Reading the interface of a minibinder against a DUF1499 protein

The target was a DUF1499 domain-containing protein from Aurantimonadaceae, possibly represented here by a single domain.

Target sequence: MASPLETLWTRLAGPADQGPVDFAHLQRRSVPNDALAASPGAASGKVDLALPVYADAPDALLRRLDAYVAGDGNIERVDDRANPTYRRYVVRTRLLRFPDTVDAEALPAEGGGALLRLYARSQLGKGDFGANAKRLARWAAGLAGI

The starting binder was a helical miniprotein of 72 residues: DEEDEVDEEDEEEDKDELERAVEMFPGPLPFVLIIAIERLAELQEAGDSREVRRMRRFIRDLARRVEEELNQ

Computed backbone of the complex, before any changes:
């Protein structure tokens, strides 16, 4: 059940889930409220955080990501589960519950393992003051720890 | 490992959230302060003492920023 504050944000800006991105044609936002993390070769354009090539198969990597985020009550998976190597999350800030969206996609790597790309974007405001980039850095560190 | 890094990440996250709130509602007394006070009441009812302390600090910082805007 959404809190009154989450309901307010939905009334002001629409559903917290901003829908999927197409990573192959991703265009960075004109305002500074998004961030992109990617393994080498997994994204074109500006990448804010480099990710490694992971040893996992693509679907196994995303299961590890799910296990990492499951410990955080501020994160809800919202994709339709149709693509086993793609996931999307609504992430809400701790205090005011501002909604952000994170898309995750894993691709098979040449030579085995998986590439990862993560795209984080705010729903509210024109600037995130680096919050989305810092979030992706924390997720990358969390994956490294499991 | 530094305990300051854990506290610093929490403080940085809260600072970033403060700046997002201020950016969203410039001008006369932002309604975000009213919302933050209602959120504090929710956290108090839930018994989440850590989040209550963070929210109180956030409200003090937000109120100071609103006061500064009114005095410019």
């Amino acid at each position: 059940m959404a809190s009154p504050l989450e309901t307010l944000w939905t009334r002001l800006a629409g559903p917290a889930d901003q829908g999927p991105v197409d990573f192959a044609h991703l265009q960075r936002r004109s305002v500074p409220n998004d961030a992109l993390a990617a393994s080498p070769g997994a994204a074109s354009g500006k990448v804010d955080l480099a990710l490694p090539v992971y040893a996992d198969a693509p679907d196994a990597l995303l299961r590890r990501l799910d296990a990492y985020v499951a410990g955080d009550g501020n994160i809800e998976r919202v994709d339709d589960r149709a693509n086993p190597t793609y996931r999307r999350y609504v992430v809400r800030t701790r205090l005011l519950r501002f909604p952000d969206t994170v898309d995750a996609e894993a691709l098979p790597a040449e030579g085995g393992g998986a590439l990862l790309r993560l795209y984080a974007r705010s729903q509210l405001g024109k600037g995130d003051f680096g919050a989305n980039a810092k979030r992706l850095a924390r997720w990358a560190a969390g994956l490294a720890g499991i | 490992d530094e305990e300051d890094e854990v506290d610093e990440e929490d403080e940085e996250e809260d600072k970033d959230e403060l700046e997002r709130a201020v950016e969203m509602f410039p001008g006369p007394l932002p309604f975000v302060l009213i919302i933050a006070i209602e959120r504090l009441a929710e956290l108090q009812e839930a018994g989440d003492s850590r989040e209550v302390r963070r929210m109180r600090r956030f409200i003090r910082d937000l109120a100071r920023r609103v006061e500064e805007e009114l005095n410019q």

The target's site combined a hydrophobic patch (Leu5, Leu8, Trp9, Leu95, Leu96, Phe98, Leu124 and Phe129) with charged residues, among them Arg94, Arg97, Asp100, Lys134 and Arg138. All structures here were computed, and every change in binding was a prediction rather than a measurement. Each mutant was built on, and compared with, the best design so far, called the incumbent. Edits always refer to binder residues.

The first mutant, Asp16Gly, matched the incumbent in silico and was not kept. Asp16, in the first helix, had formed a salt bridge with the target's Lys134, while the glycine could not be placed with confidence. The bridge appeared dispensable.

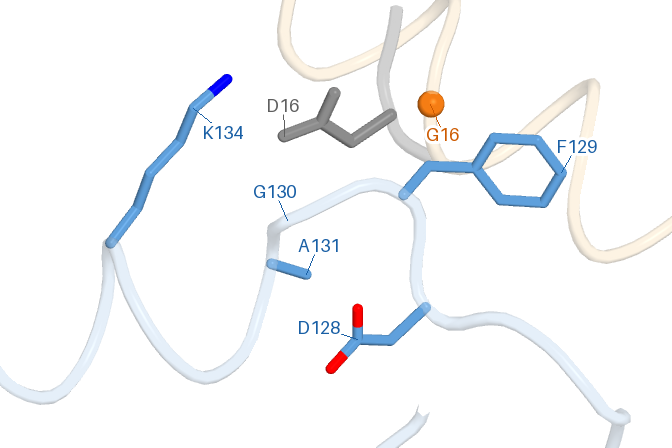
Asp16Gly near target Phe129 and Lys134, with the old side chain in gray, the new in orange and target residues in blue. Only one of the repeated predictions is pictured each time, with dashes for its possible hydrogen bonds; the text counts only contacts that most of the models share.

Asp16Glu performed on a par with the incumbent in silico and was set aside. The longer acid kept the salt bridge to target Lys134 and also packed against it, while the binder's Glu12 stopped doing so, perhaps an even exchange.

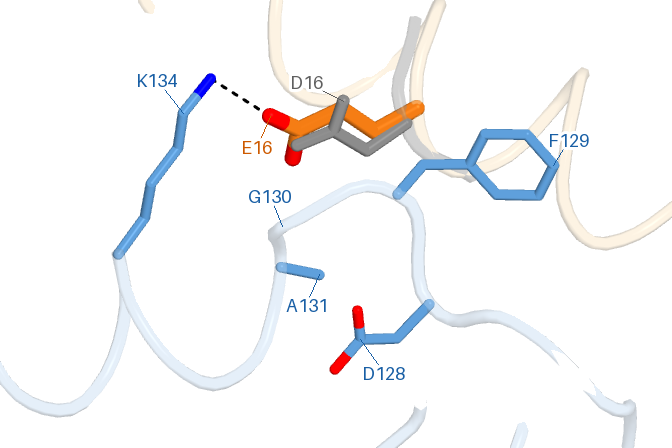
Asp16Glu beside target Phe129, Ala131 and Lys134.

With Arg20Met the binder held level in silico, so the arginine stayed. Arg20 had lain against target Phe98, Asp128 and Phe129, with a salt bridge to Asp100 and a hydrogen bond to Ser122. Methionine retained only the packing, but also removed a positive charge near target Arg135. The polar bonds may have added little, or relief from repulsion may have offset their loss.

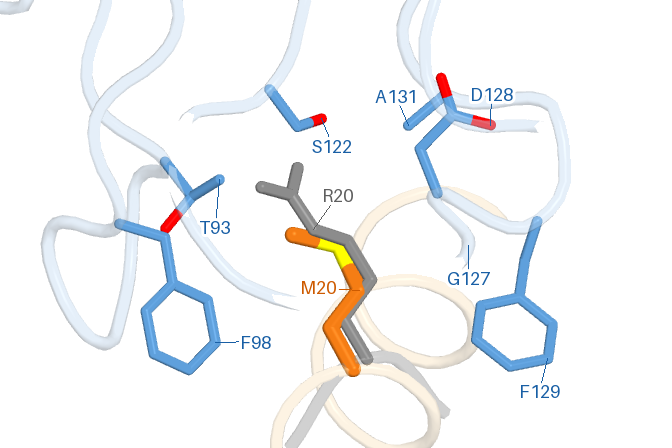
Arg20Met among target Phe98, Ser122, Asp128 and Phe129.

Glu17Asp made no clear difference in silico and was not adopted. Glu17 had packed against target Thr93, Leu95 and Phe98, hydrogen bonding to Thr93 and the backbone of Leu95 and Leu96. The shorter acid's position was uncertain, so whether it replaced those bonds remained open.

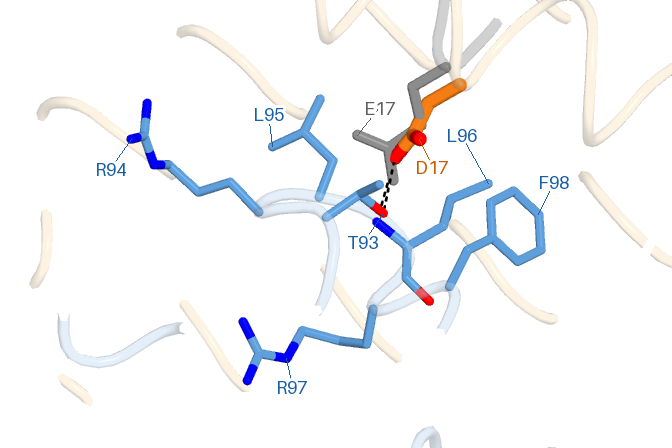
Glu17Asp next to the target stretch from Thr93 to Phe98.

Ile35Val tied with the incumbent in silico, and isoleucine remained. This second-helix residue had rested on target Leu5. Valine's contacts could not be assigned reliably, but losing one carbon seemed tolerable.

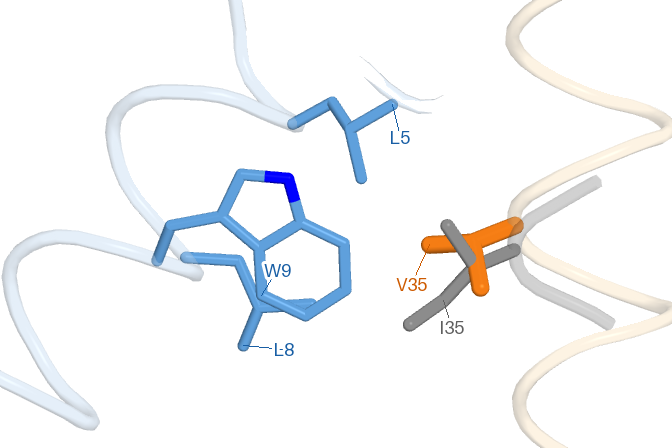
Ile35Val with target Leu5, Leu8 and Trp9.

Pro28Asp outperformed the incumbent in silico by a wide margin and replaced it. Neither residue, in the loop after the first helix, touched the target consistently, so contacts did not explain the gain. Proline restricts the backbone, and exchanging it may have let the helices settle differently.

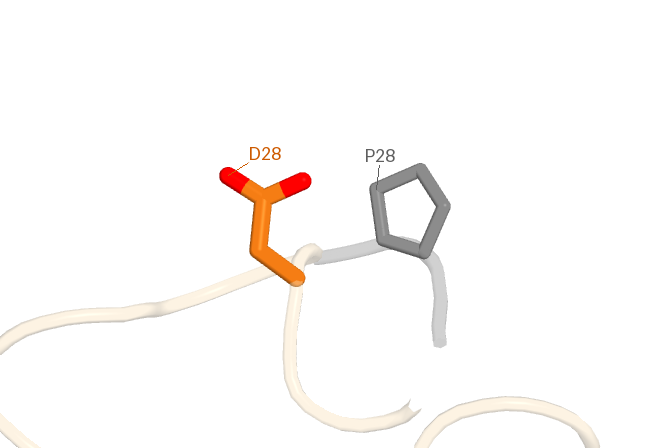
Pro28Asp, with the old binder laid onto the new pose and no target residue near enough to draw.

The next mutant combined Glu13Asp, Asp16Gly, Ile37Glu and Glu38Leu. It outperformed the incumbent in silico, and all four edits were carried forward. In the incumbent, Glu13 had only grazed target Arg94 and Arg138, whereas Asp13 formed salt bridges with Lys134 and Arg138. Gly16 gave up the aspartate's bridge to Lys134 and just brushed Phe129. Positions 37 and 38, in the second helix, had no lasting target contact before or after. The new bridges offered a plausible reason, but no single edit could be credited.

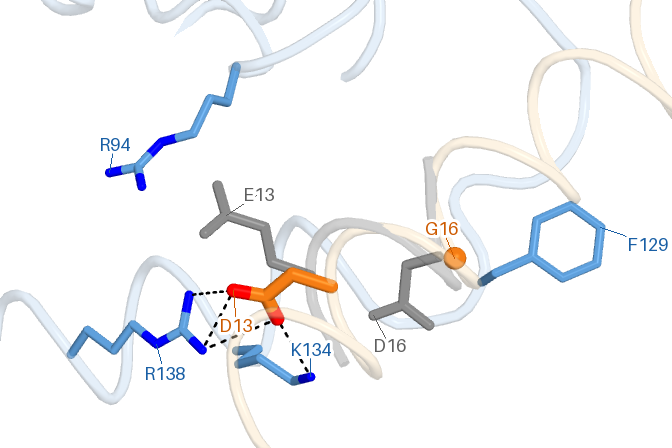
Glu13Asp and Asp16Gly with target Arg94, Phe129, Lys134 and Arg138.

Ala21Asp underperformed heavily in silico and was discarded. Ala21, in the first helix, had sat against target Phe98, but the aspartate held no stable contact. The binder's Glu9 and Asp13 also lost salt bridges to Arg138 and Lys134, respectively, while new packing appeared elsewhere. Burying a carboxylate against an aromatic ring is costly, and the binder may have shifted to avoid it.

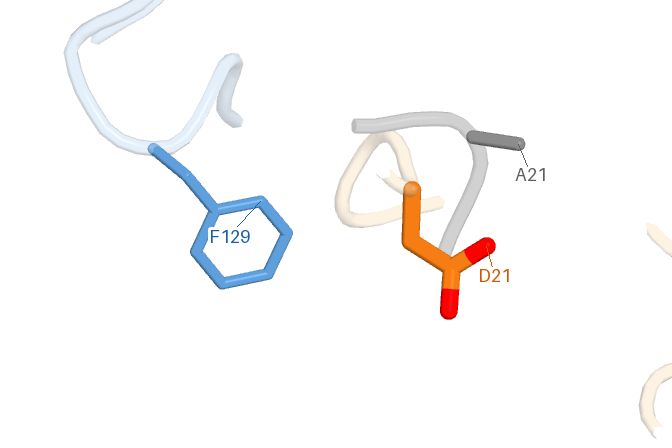
Ala21Asp and target Phe129, with the old binder laid onto the new pose.

Glu12Asp left performance in silico essentially unchanged and was not retained. Both acids only skimmed target Lys134, so length probably mattered little at this peripheral position.

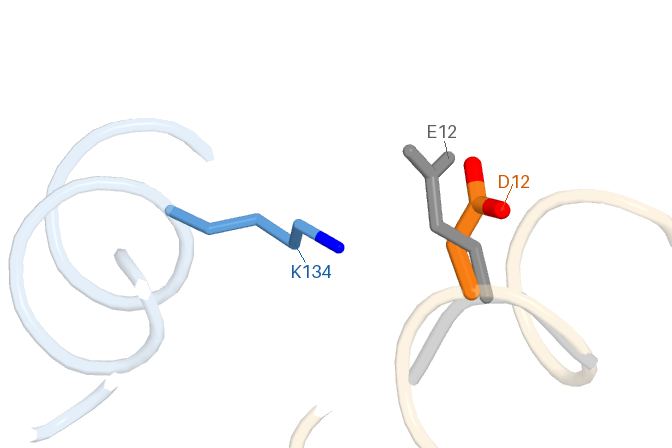
Glu12Asp beside target Lys134.

Glu23Asp came out even with the incumbent in silico and went no further. Glu23, late in the first helix, had packed on target Gly125, Lys126 and Phe129 and hydrogen bonded to the Lys126 backbone. Aspartate kept that bond and the Phe129 contact, and added a bond to the Gly127 backbone, perhaps compensating for the reduced packing.

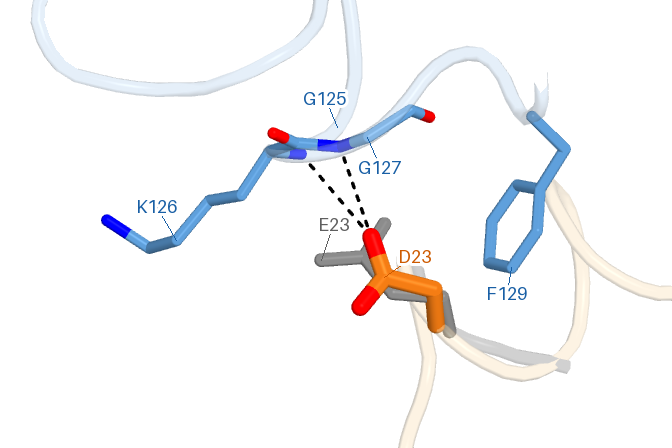
Glu23Asp against target Gly125, Lys126, Gly127 and Phe129.

Gly16Ala neither outperformed nor underperformed in silico, so glycine stayed. Glycine had brushed target Phe129, and alanine lightly touched Asp128 as well. Alanine usually suits a helix better, but no single edit at this position had shown a preference.

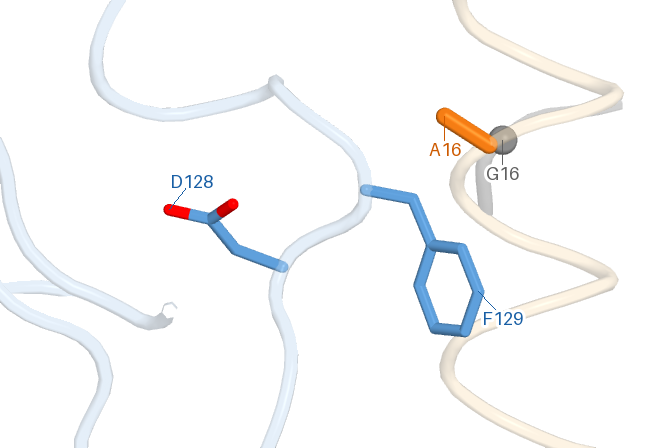
Gly16Ala near target Asp128 and Phe129.

Met55Phe underperformed in silico and was dropped. Both side chains reached from the third helix to target Leu95. In the mutant, however, the binder's Arg39 lost its hydrogen bonds to the backbone of Arg94 and Leu95, and Glu23 left Gly125. The rigid ring may have disturbed an arrangement that flexible methionine accommodated.

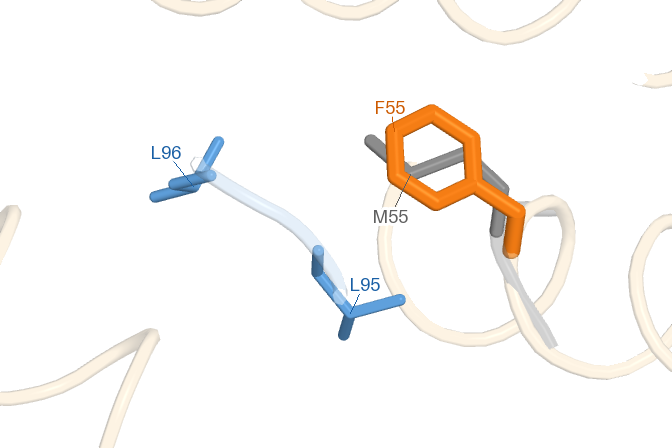
Met55Phe with target Leu95 and Leu96.

The charge reversal Arg54Glu underperformed in silico, leaving the incumbent in place. Arg54, in the third helix, had packed on target Arg94 and Leu95 despite sharing the former's charge. Glutamate made a salt bridge to Arg94, as did the binder's Asp14, and Asp10 also met that residue. But position 54 lost its packing, as did Glu51 against Arg94. Exposed salt bridges may have been a poor trade, particularly on an already acidic binder.

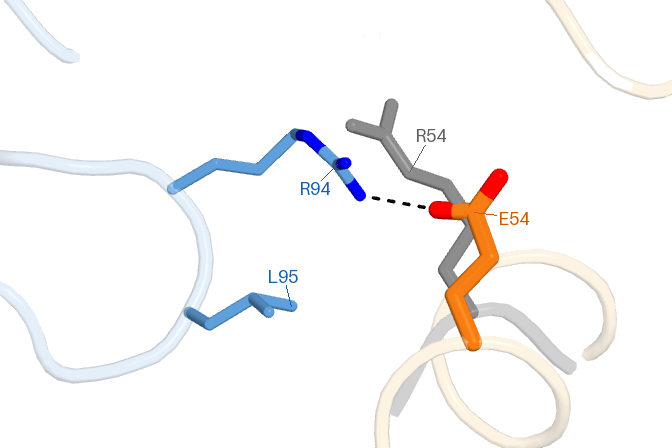
Arg54Glu with target Arg94 and Leu95.

Together, Glu9Arg, Phe31Leu, Ala36Gln and Arg39Gln underperformed in silico, and none was kept. Glu9 had formed a salt bridge with target Arg138, whereas Arg9 put a like charge against it. Leu31 lost the phenylalanine's contact with Leu8, while Gln36 packed on Leu96, which alanine had hardly reached. Gln39 still touched Leu5 and removed the like charge beside Arg97, but lost the arginine's packing there and its hydrogen bonds to the backbone of Arg94 and Leu95. Any of these losses could have contributed.

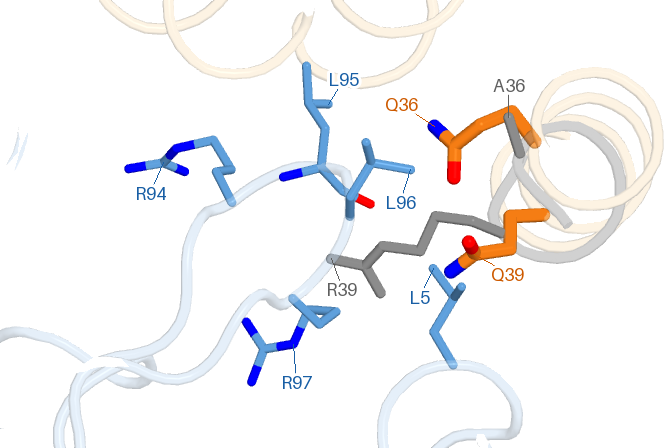
Arg39Gln and Ala36Gln with target Leu5 and Arg94 through Arg97.

A mutant carrying Glu9Gln, Glu17Leu, Ala21Trp and Met24Ile, all in the first helix, underperformed sharply in silico and was rejected. Gln9 gave up the salt bridge to target Arg138. Leu17 packed much where glutamate had, but could not reproduce its hydrogen bonds to Thr93 and the neighboring backbone. Trp21 reached Leu96 as well as Phe98, and Ile24 kept methionine's contacts with Phe98, Leu124 and Gly125. Crowding by tryptophan and unsatisfied backbone groups were both possible causes, and could not be separated.

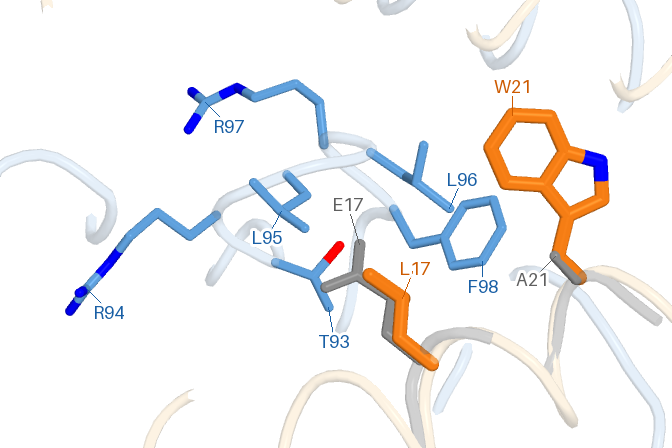
Glu17Leu and Ala21Trp along target Thr93 through Phe98.

Ala21Lys underperformed by a large margin in silico, and alanine was retained. Lysine added target Trp9 and Leu96 to the alanine's contact with Phe98, but the binder's Glu17 came away from Phe98 and Glu23 from Gly125. An acid, a base and, alongside other edits, a bulky aromatic had now all fared badly here, suggesting a tight pocket suited to a small nonpolar residue.

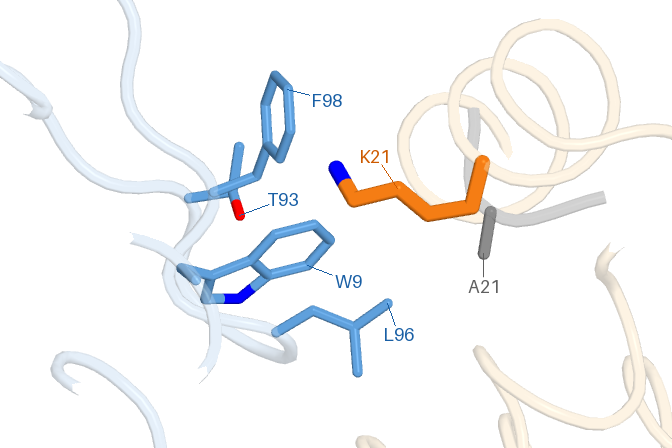
Ala21Lys among target Trp9, Thr93, Leu96 and Phe98.

Glu51Leu outperformed the incumbent in silico and took its place. Glu51 had packed against target Arg94 and formed a salt bridge with it, while leucine only lightly touched Arg94 and Leu95. The binder's Arg54 and Glu23 also lost some packing, so contacts did not account for the gain. Leucine might have steadied the binder's helix or suited the hydrophobic neighborhood of Leu95.

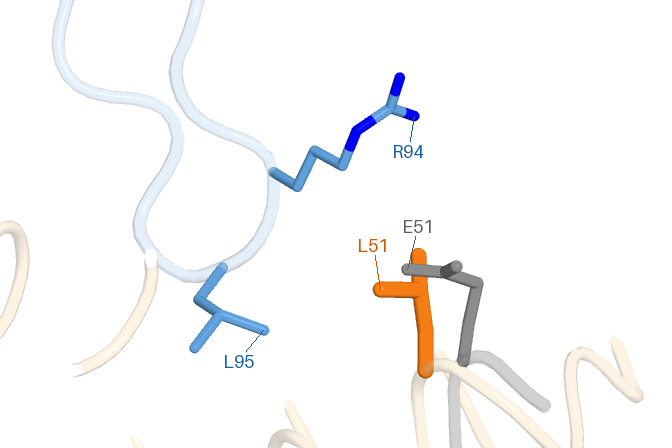
Glu51Leu with target Arg94 and Leu95.

This design was the best overall, carrying Glu13Asp, Asp16Gly, Pro28Asp, Ile37Glu, Glu38Leu and Glu51Leu. It far outperformed the starting binder in silico, and its interface was predicted with confidence.

Final sequence: DEEDEVDEEDEEDDKGELERAVEMFPGDLPFVLIIAELRLAELQEAGDSRLVRRMRRFIRDLARRVEEELNQ

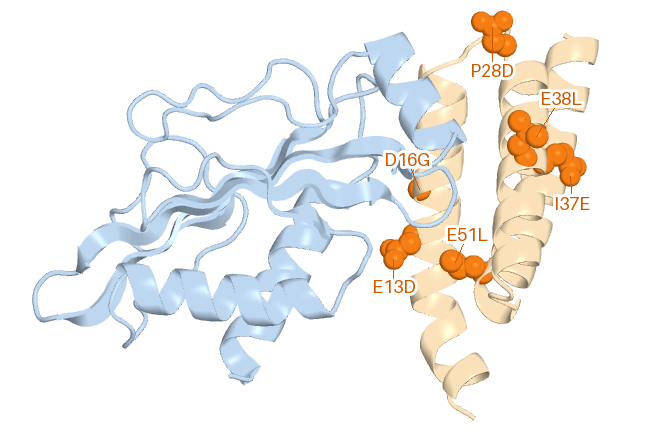
The final complex, with the target pale blue, the binder pale orange and side chains that differ from the start as orange spheres.

The predictions favored a close nonpolar fit to the target's hydrophobic patch. Binder position 21 called for a small residue against Phe98, flanked by Met24 and a long side chain at 20, either arginine or methionine. Met55 and Phe58 covered target Leu95, while isoleucine at 35 met Leu5, with valine tolerated. Around that core, binder Glu17 and Arg39 hydrogen bonded to the backbone between target Arg94 and Leu96, although neither was shown to be essential by itself. Either acid at 23 suited the Lys126 backbone, and acids at 9 and 13 complemented target Lys134 and Arg138.

The predictions disfavored charge or bulk at binder position 21, phenylalanine at 55 and glutamate at 54. Salt bridges to target Arg94 did not appear worth pursuing, since leucine at 51 did better without one. Positions 12 and 16 were permissive. The largest predicted gain came from aspartate replacing proline at 28, so the binder's loop deserved attention alongside the residues that touched the target.